Side-chain replacements in a minibinder against a DUF4275 family protein

The target was a DUF4275 family protein from Gammaproteobacteria, possibly a single domain of it. The site lay almost entirely in loops, and the binder was a helical protein of 66 residues.

Target sequence: MEYEIGPGEVTRIFSEAETKEIDAAWVKAYCKDKQGANIKAFRWHIFSFEKYPAVDGEEANNLYLSKNEPEYIILPNDGECAIETNQLPTECTLMDYLVFPKNMAWTMAFTHEAGWLGPYFAKHKRYEQLNRDNTLELERRMKKQKEIELAKSKGWM

Starting binder: MPYSLQDLKQIAYLYELIRNGEASEDKVKRFNELLRKYGLTVEDMKPYKNYREVYRAVREILRRQQ

Predicted starting complex, target first:
Amino acid sequence: MEYEIGPGEVTRIFSEAETKEIDAAWVKAYCKDKQGANIKAFRWHIFSFEKYPAVDGEEANNLYLSKNEPEYIILPNDGECAIETNQLPTECTLMDYLVFPKNMAWTMAFTHEAGWLGPYFAKHKRYEQLNRDNTLELERRMKKQKEIELAKSKGWM
Amino acid sequence: MPYSLQDLKQIAYLYELIRNGEASEDKVKRFNELLRKYGLTVEDMKPYKNYREVYRAVREILRRQQ
């Protein structure tokens, strides 16, 4: 893996084939109506050319920093393989990249023009359902972890 | 850690604009401030063909200084 992220750990490195599938799914989710935007050069052109609704700049950063998800996917723009990580990325050596939960409920897009253009934060058309699914999954994991800790404290495991 | 990744990304982007004749005065000023901050020179960047390679080079220079 030729890039670094933090604060979380890399929990999965996707193959080239899997990365292409993830990219295709993201394009299907956010780029149905690209009309004239050169998304081959940069995926985030879908937002900067206003072909999909997004917020940018400080507002986008504030929304991003408010997110708590079961896991996060980083999808590089420039051909590196995608990864999965277990904490919201706040450090990343990539210049152009996307961050989103596994079900793509929302997406953040970071640009190499930081300070002048972007980042962009956008919600999936089915955000309410997909975000609720993620919240329920987190609650399920927390409940299961509490049950495991209780069992260990009582010697049953 | 001893350097800001954001600053280094800006150095690479700004150098690309400057060498293409596309940088405004305020962007040139910012670029020079960043070079002074990190002790970098244009000679550190000239060999590289695009902003991605400049970014990688600058990161390596600063990593070695640690």

The site comprised target residues E2 to E4, D78, E80, E91 to M95 and H112 to W116, with Y97 on a strand. All structures were computed, and every verdict on binding is a prediction from a modelled interface score, not a measurement. Each trial replaced binder residues in the baseline, the best design up to that point.

Trial 1. Q10R, K27E and Y51F were combined. Binder Q10 had hydrogen-bonded to the backbone of target A114 and, like K27, lain against target W116, while Y51 had touched target M95 and H112. The variant was far inferior by the score. It could not be placed reliably on the target, and no single replacement could be blamed.

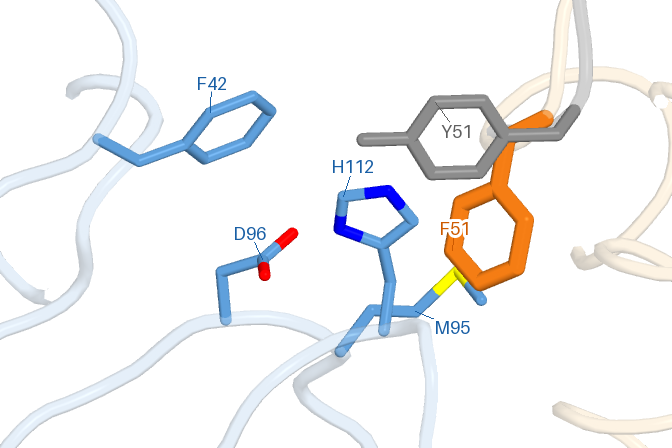
Y51F, overlaid on the earlier pose, with the old side chain in gray, the new in orange and target F42, M95, D96 and H112 in blue. Each close-up shows one of several predicted models, with close polar atoms joined by dashes; the text follows the consensus of the predictions, so the two can differ.

Trial 2. L5A, Q10V and Y51W altered the residue resting on target T93, along with Q10 and Y51. By the score, the result was far inferior. The binder shifted: A5 met target E91, V10 only grazed A114, and W51 lay over T93, L94 and M95. Binder Y13 also lost target E113, suggesting that the new shapes did not suit the original fit.

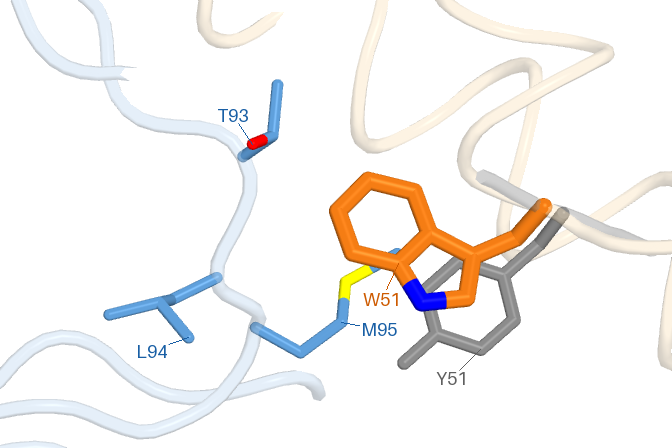
Y51W near target T93, L94 and M95, with the old binder overlaid on the new pose.

Trial 3. L5Q, Q6L and A12G all fell in helix 1, where the old residues had touched target T93, A114 and, faintly, M95, respectively. The score rated this design far inferior. No dependable pose emerged, although glycine's tendency to loosen helices may have contributed.

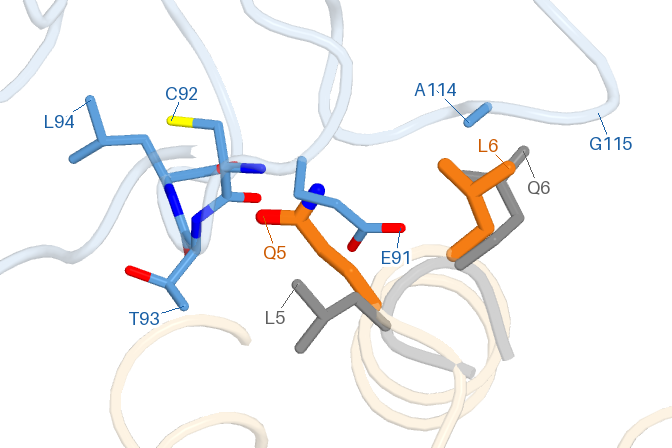
L5Q and Q6L, overlaid on the earlier pose, near target E91 to L94, A114 and G115.

Trial 4. Q6I, K27I and R52H replaced residues that had contacted target A114, W116 and D78, the last through a salt bridge. The combination proved far inferior by the score, and its placement was uncertain. Histidine, shorter than arginine and mostly neutral, would probably not sustain that bridge.

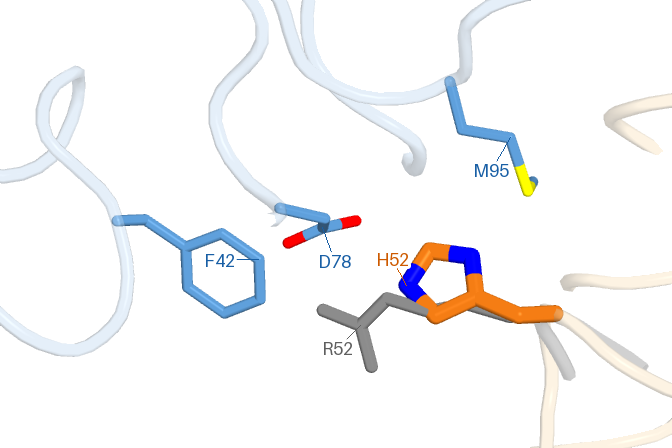
R52H, overlaid on the earlier pose, near target F42, D78 and M95.

Trial 5. L5T, Q10V and Y13V changed the partners of target T93, A114 and W116; Y13 had also lain against target H112 and hydrogen-bonded to E113. This variant scored as far inferior and yielded no trustworthy pose. All three new side chains were short and β-branched, plausibly costing both reach and helix stability.

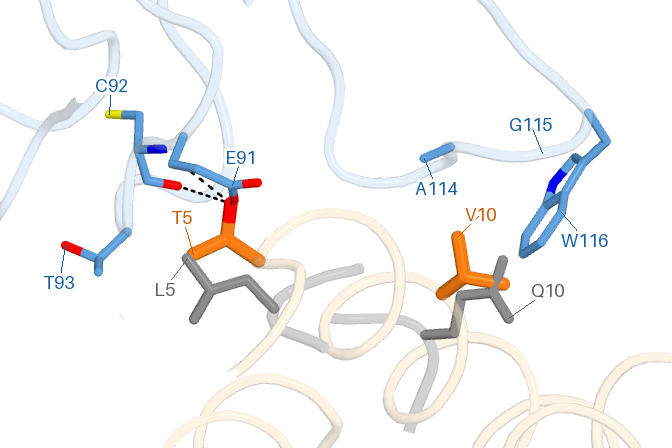
L5T and Q10V near target E91 to T93 and A114 to W116.

Trial 6. Q10L alone exchanged the amide beside target A114 and W116 for a hydrocarbon of similar size. It was far inferior by the score, and the starting design remained the baseline. The model found no convincing pose. Since leucine suits helices but its side chain cannot hydrogen-bond, the amide was probably what mattered.

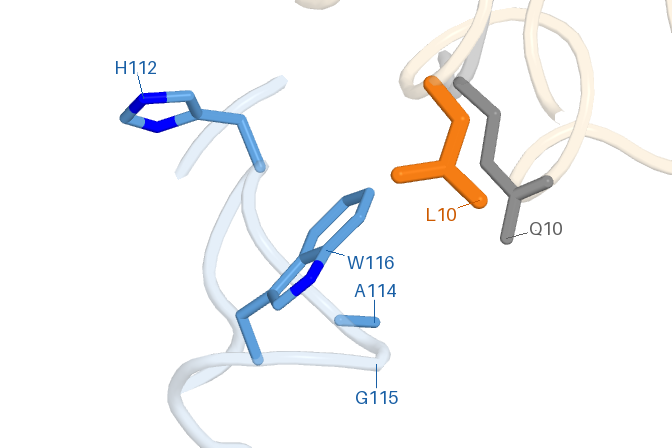
Q10L near target H112, A114, G115 and W116.

Trial 7. R30V replaced a helix 2 arginine that had made no lasting contact with the target. The design was superior by the score and became the baseline. V30 settled against target W116, and binder Q10 moved its hydrogen bond from A114 to W116. A compact nonpolar group probably covered the indole ring better than a long, charged one.

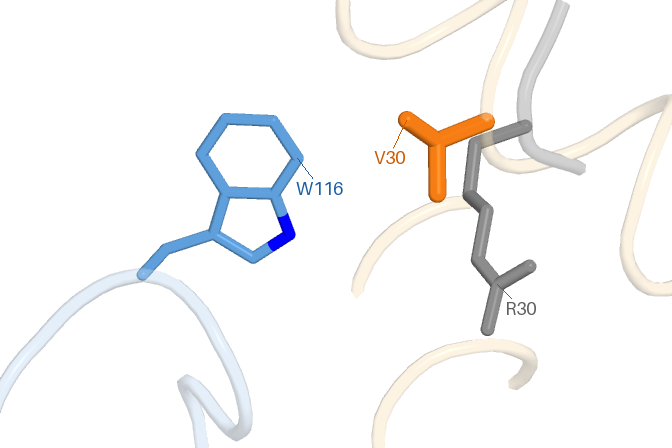
R30V beside target W116.

Trial 8. Y51M and Y55L replaced two helix 4 tyrosines. Y51 had touched target M95 and H112, while Y55 had covered T93 and M95 and hydrogen-bonded to the T93 backbone. The score judged the pair superior, and both were carried forward. M51 kept both partners, and L55 retained only its packing against T93. Binder L5 moved to target E91 and C92, and Q10 returned to the A114 backbone. Slimmer side chains may have let the helices seat better.

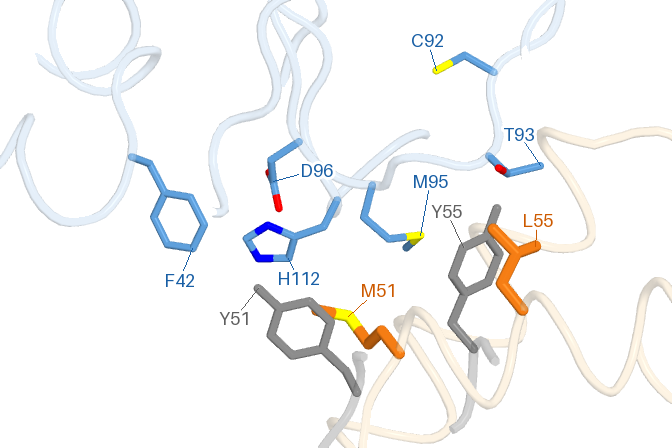
Y51M and Y55L near target F42, C92, T93, M95, D96 and H112.

Trial 9. E16D, R59L and Q65R were made together. Only R59 had engaged the target steadily, touching T93 and forming a salt bridge with E4. Superior by the score, this variant became the baseline. L59 merely brushed T93, and D16 and R65 made no persistent contact, so the contacts did not explain the gain.

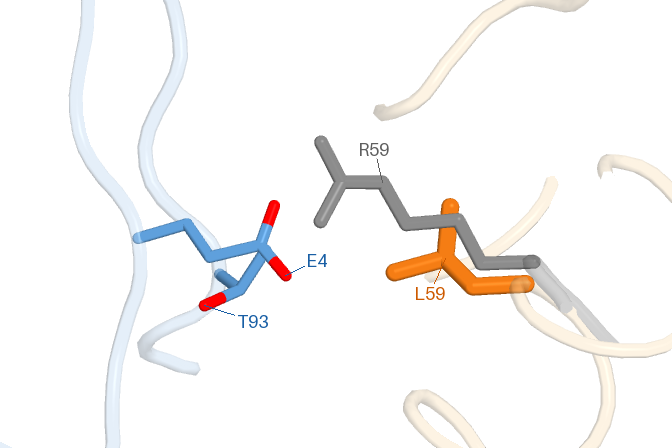
R59L near target E4 and T93.

Trial 10. Y13N and K27Y replaced two residues bordering target W116, of which Y13 also engaged H112 and E113. The outcome was far inferior by the score. N13 reached only H112, bonding to its backbone. Y27 hydrogen-bonded to W116, but binder V30 lost that ring and Q10 lost its bond to A114. The new hydrogen bonds apparently could not offset these losses.

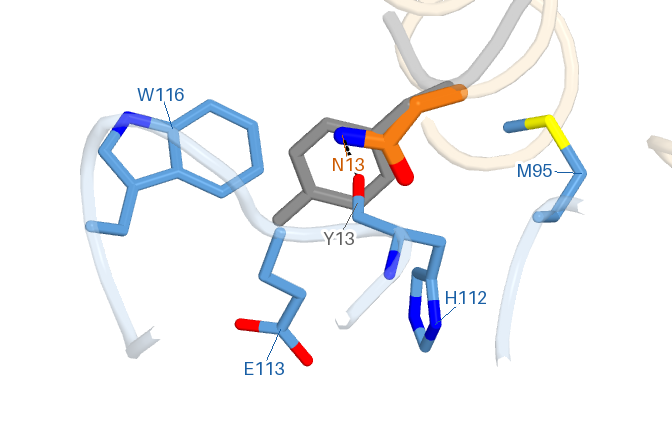
Y13N near target M95, H112, E113 and W116.

Trial 11. Q10Y, A12S and L59V changed the glutamine at target A114 and W116 and two residues in light contact with M95 and T93. The score placed the variant far below the baseline. S12 still skimmed M95, but Y10 and V59 held no stable contact, and binder L14 left W116. As in trial 6, losing the amide was a likely cause, though here it was not isolated.

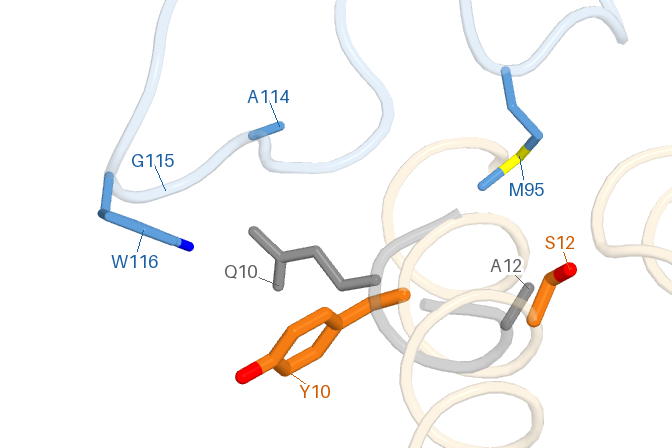
Q10Y and A12S near target M95 and A114 to W116.

Trial 12. Y13W, L59F and R63I replaced the tyrosine spanning target H112, E113 and W116, the leucine near T93, and an arginine that formed a salt bridge with target E4. The set was far inferior by the score. W13 kept all three neighbours without the E113 hydrogen bond, F59 scarcely reached E4, and I63 had no regular partner. Binder Q10 and L14 both lost W116, perhaps crowded out by the larger ring.

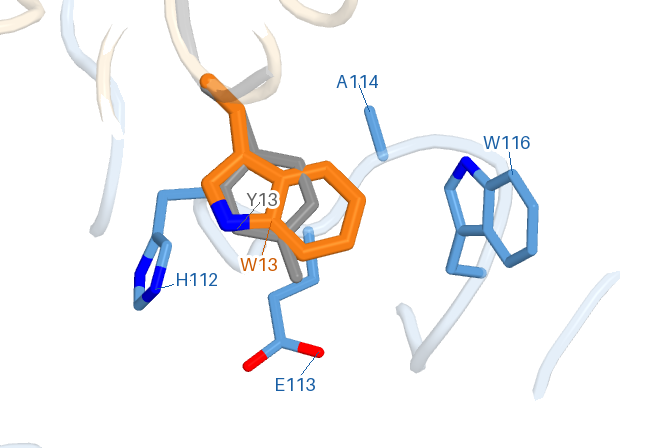
Y13W near target H112, E113, A114 and W116.

Trial 13. L5N and R63K altered the leucine against target E91 and C92 and the arginine paired with E4. By the score, the design was inferior. N5 bonded to the C92 backbone, and K63 paired with E91 instead of E4. Binder K9 traded its backbone bonds to target C92 and L94 for others to M95 and T111, and Q10 lost its bond to A114. This rearranged network was presumably less favorable.

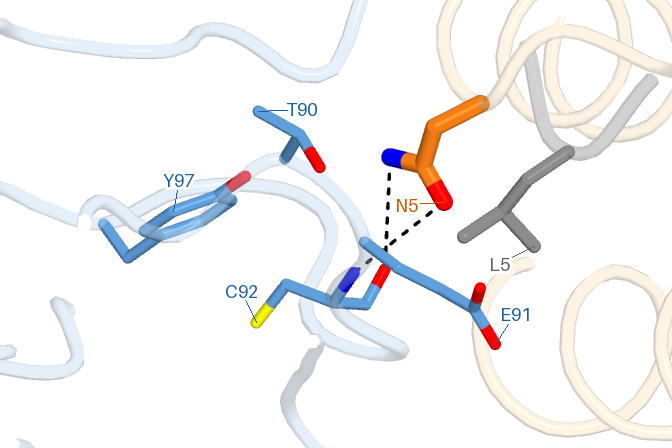
L5N near target T90, E91, C92 and Y97.

Trial 14. L55Y restored the original tyrosine in place of the leucine resting on target T93. The reversion was inferior by the score. Y55 regained M95 and the T93 backbone bond, but binder L5 slid from E91 and C92 to T93, and R52 lost a bond to the backbone of target E2. The ring's local gains seemed to cost a better fit elsewhere.

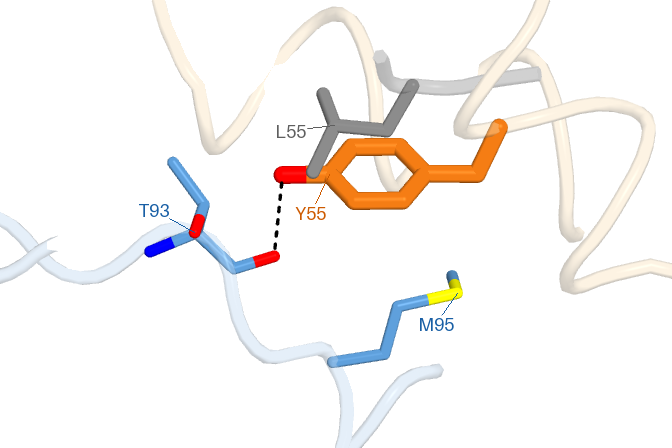
L55Y beside target T93 and M95.

Trial 15. L14F, V30F and M51Y placed aromatic rings at two positions touching target W116 and one touching M95 and H112. The score found this far inferior. F14 stayed on W116, but F30 did not. Y51 kept M95 and bonded to the T93 backbone while losing H112, and binder Y13 lost target E113. The combined bulk probably disturbed the fit.

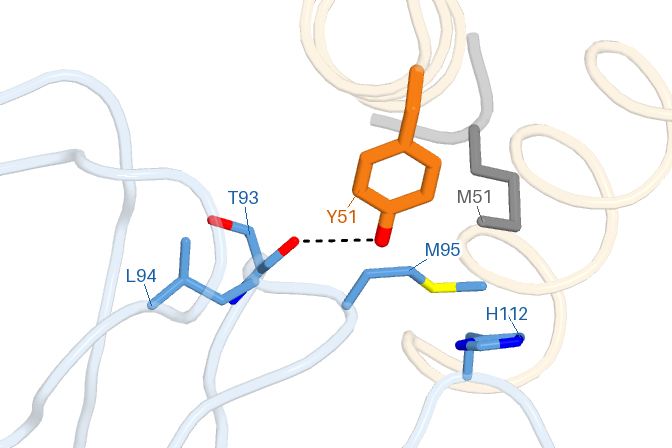
M51Y near target T93, L94, M95 and H112.

Trial 16. Y13I alone replaced the tyrosine lying across target H112, E113 and W116. It was far inferior by the score, and the baseline stood. I13 touched only H112, while binder Q10 and V30 both lost W116. With the other replacements at this position, this suggested that tyrosine's particular shape and hydroxyl helped organize the patch.

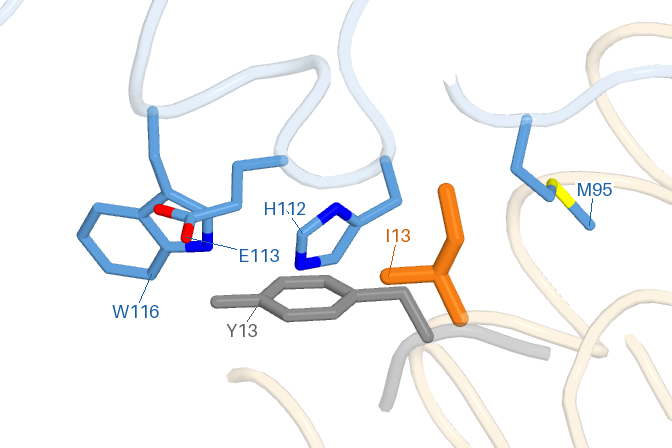
Y13I near target M95, H112, E113 and W116.

The best design overall came from trial 9 and carried E16D, R30V, Y51M, Y55L, R59L and Q65R. It was far superior to the start by the score, and its interface was predicted with confidence.

Final binder: MPYSLQDLKQIAYLYDLIRNGEASEDKVKVFNELLRKYGLTVEDMKPYKNMREVLRAVLEILRRRQ

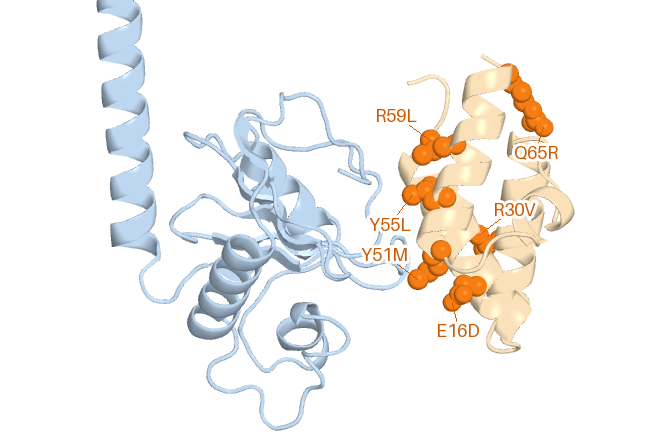
The final complex, with the target in pale blue, the binder in pale orange and side chains differing from the start as orange spheres.

The predictions favored a binder that surrounded target W116 with Q10, Y13, L14, K27 and V30. Single replacements supported an amide at binder position 10, tyrosine at 13 for target H112 and E113, a compact nonpolar group at 30, and leucine over tyrosine at 55, against target T93. Less directly, the predictions favored leucine at 5 for target E91 and C92, and flexible methionine at 51 for M95 and H112. Binder K9, never varied, bonded to the backbone of target C92 and L94, while arginines at 52 and 63 matched the acidic D78 and E4. The predictions argued against giving up Q10 or Y13, loading the interface with larger rings, or adding a hydrogen bond at the expense of neighbouring contacts.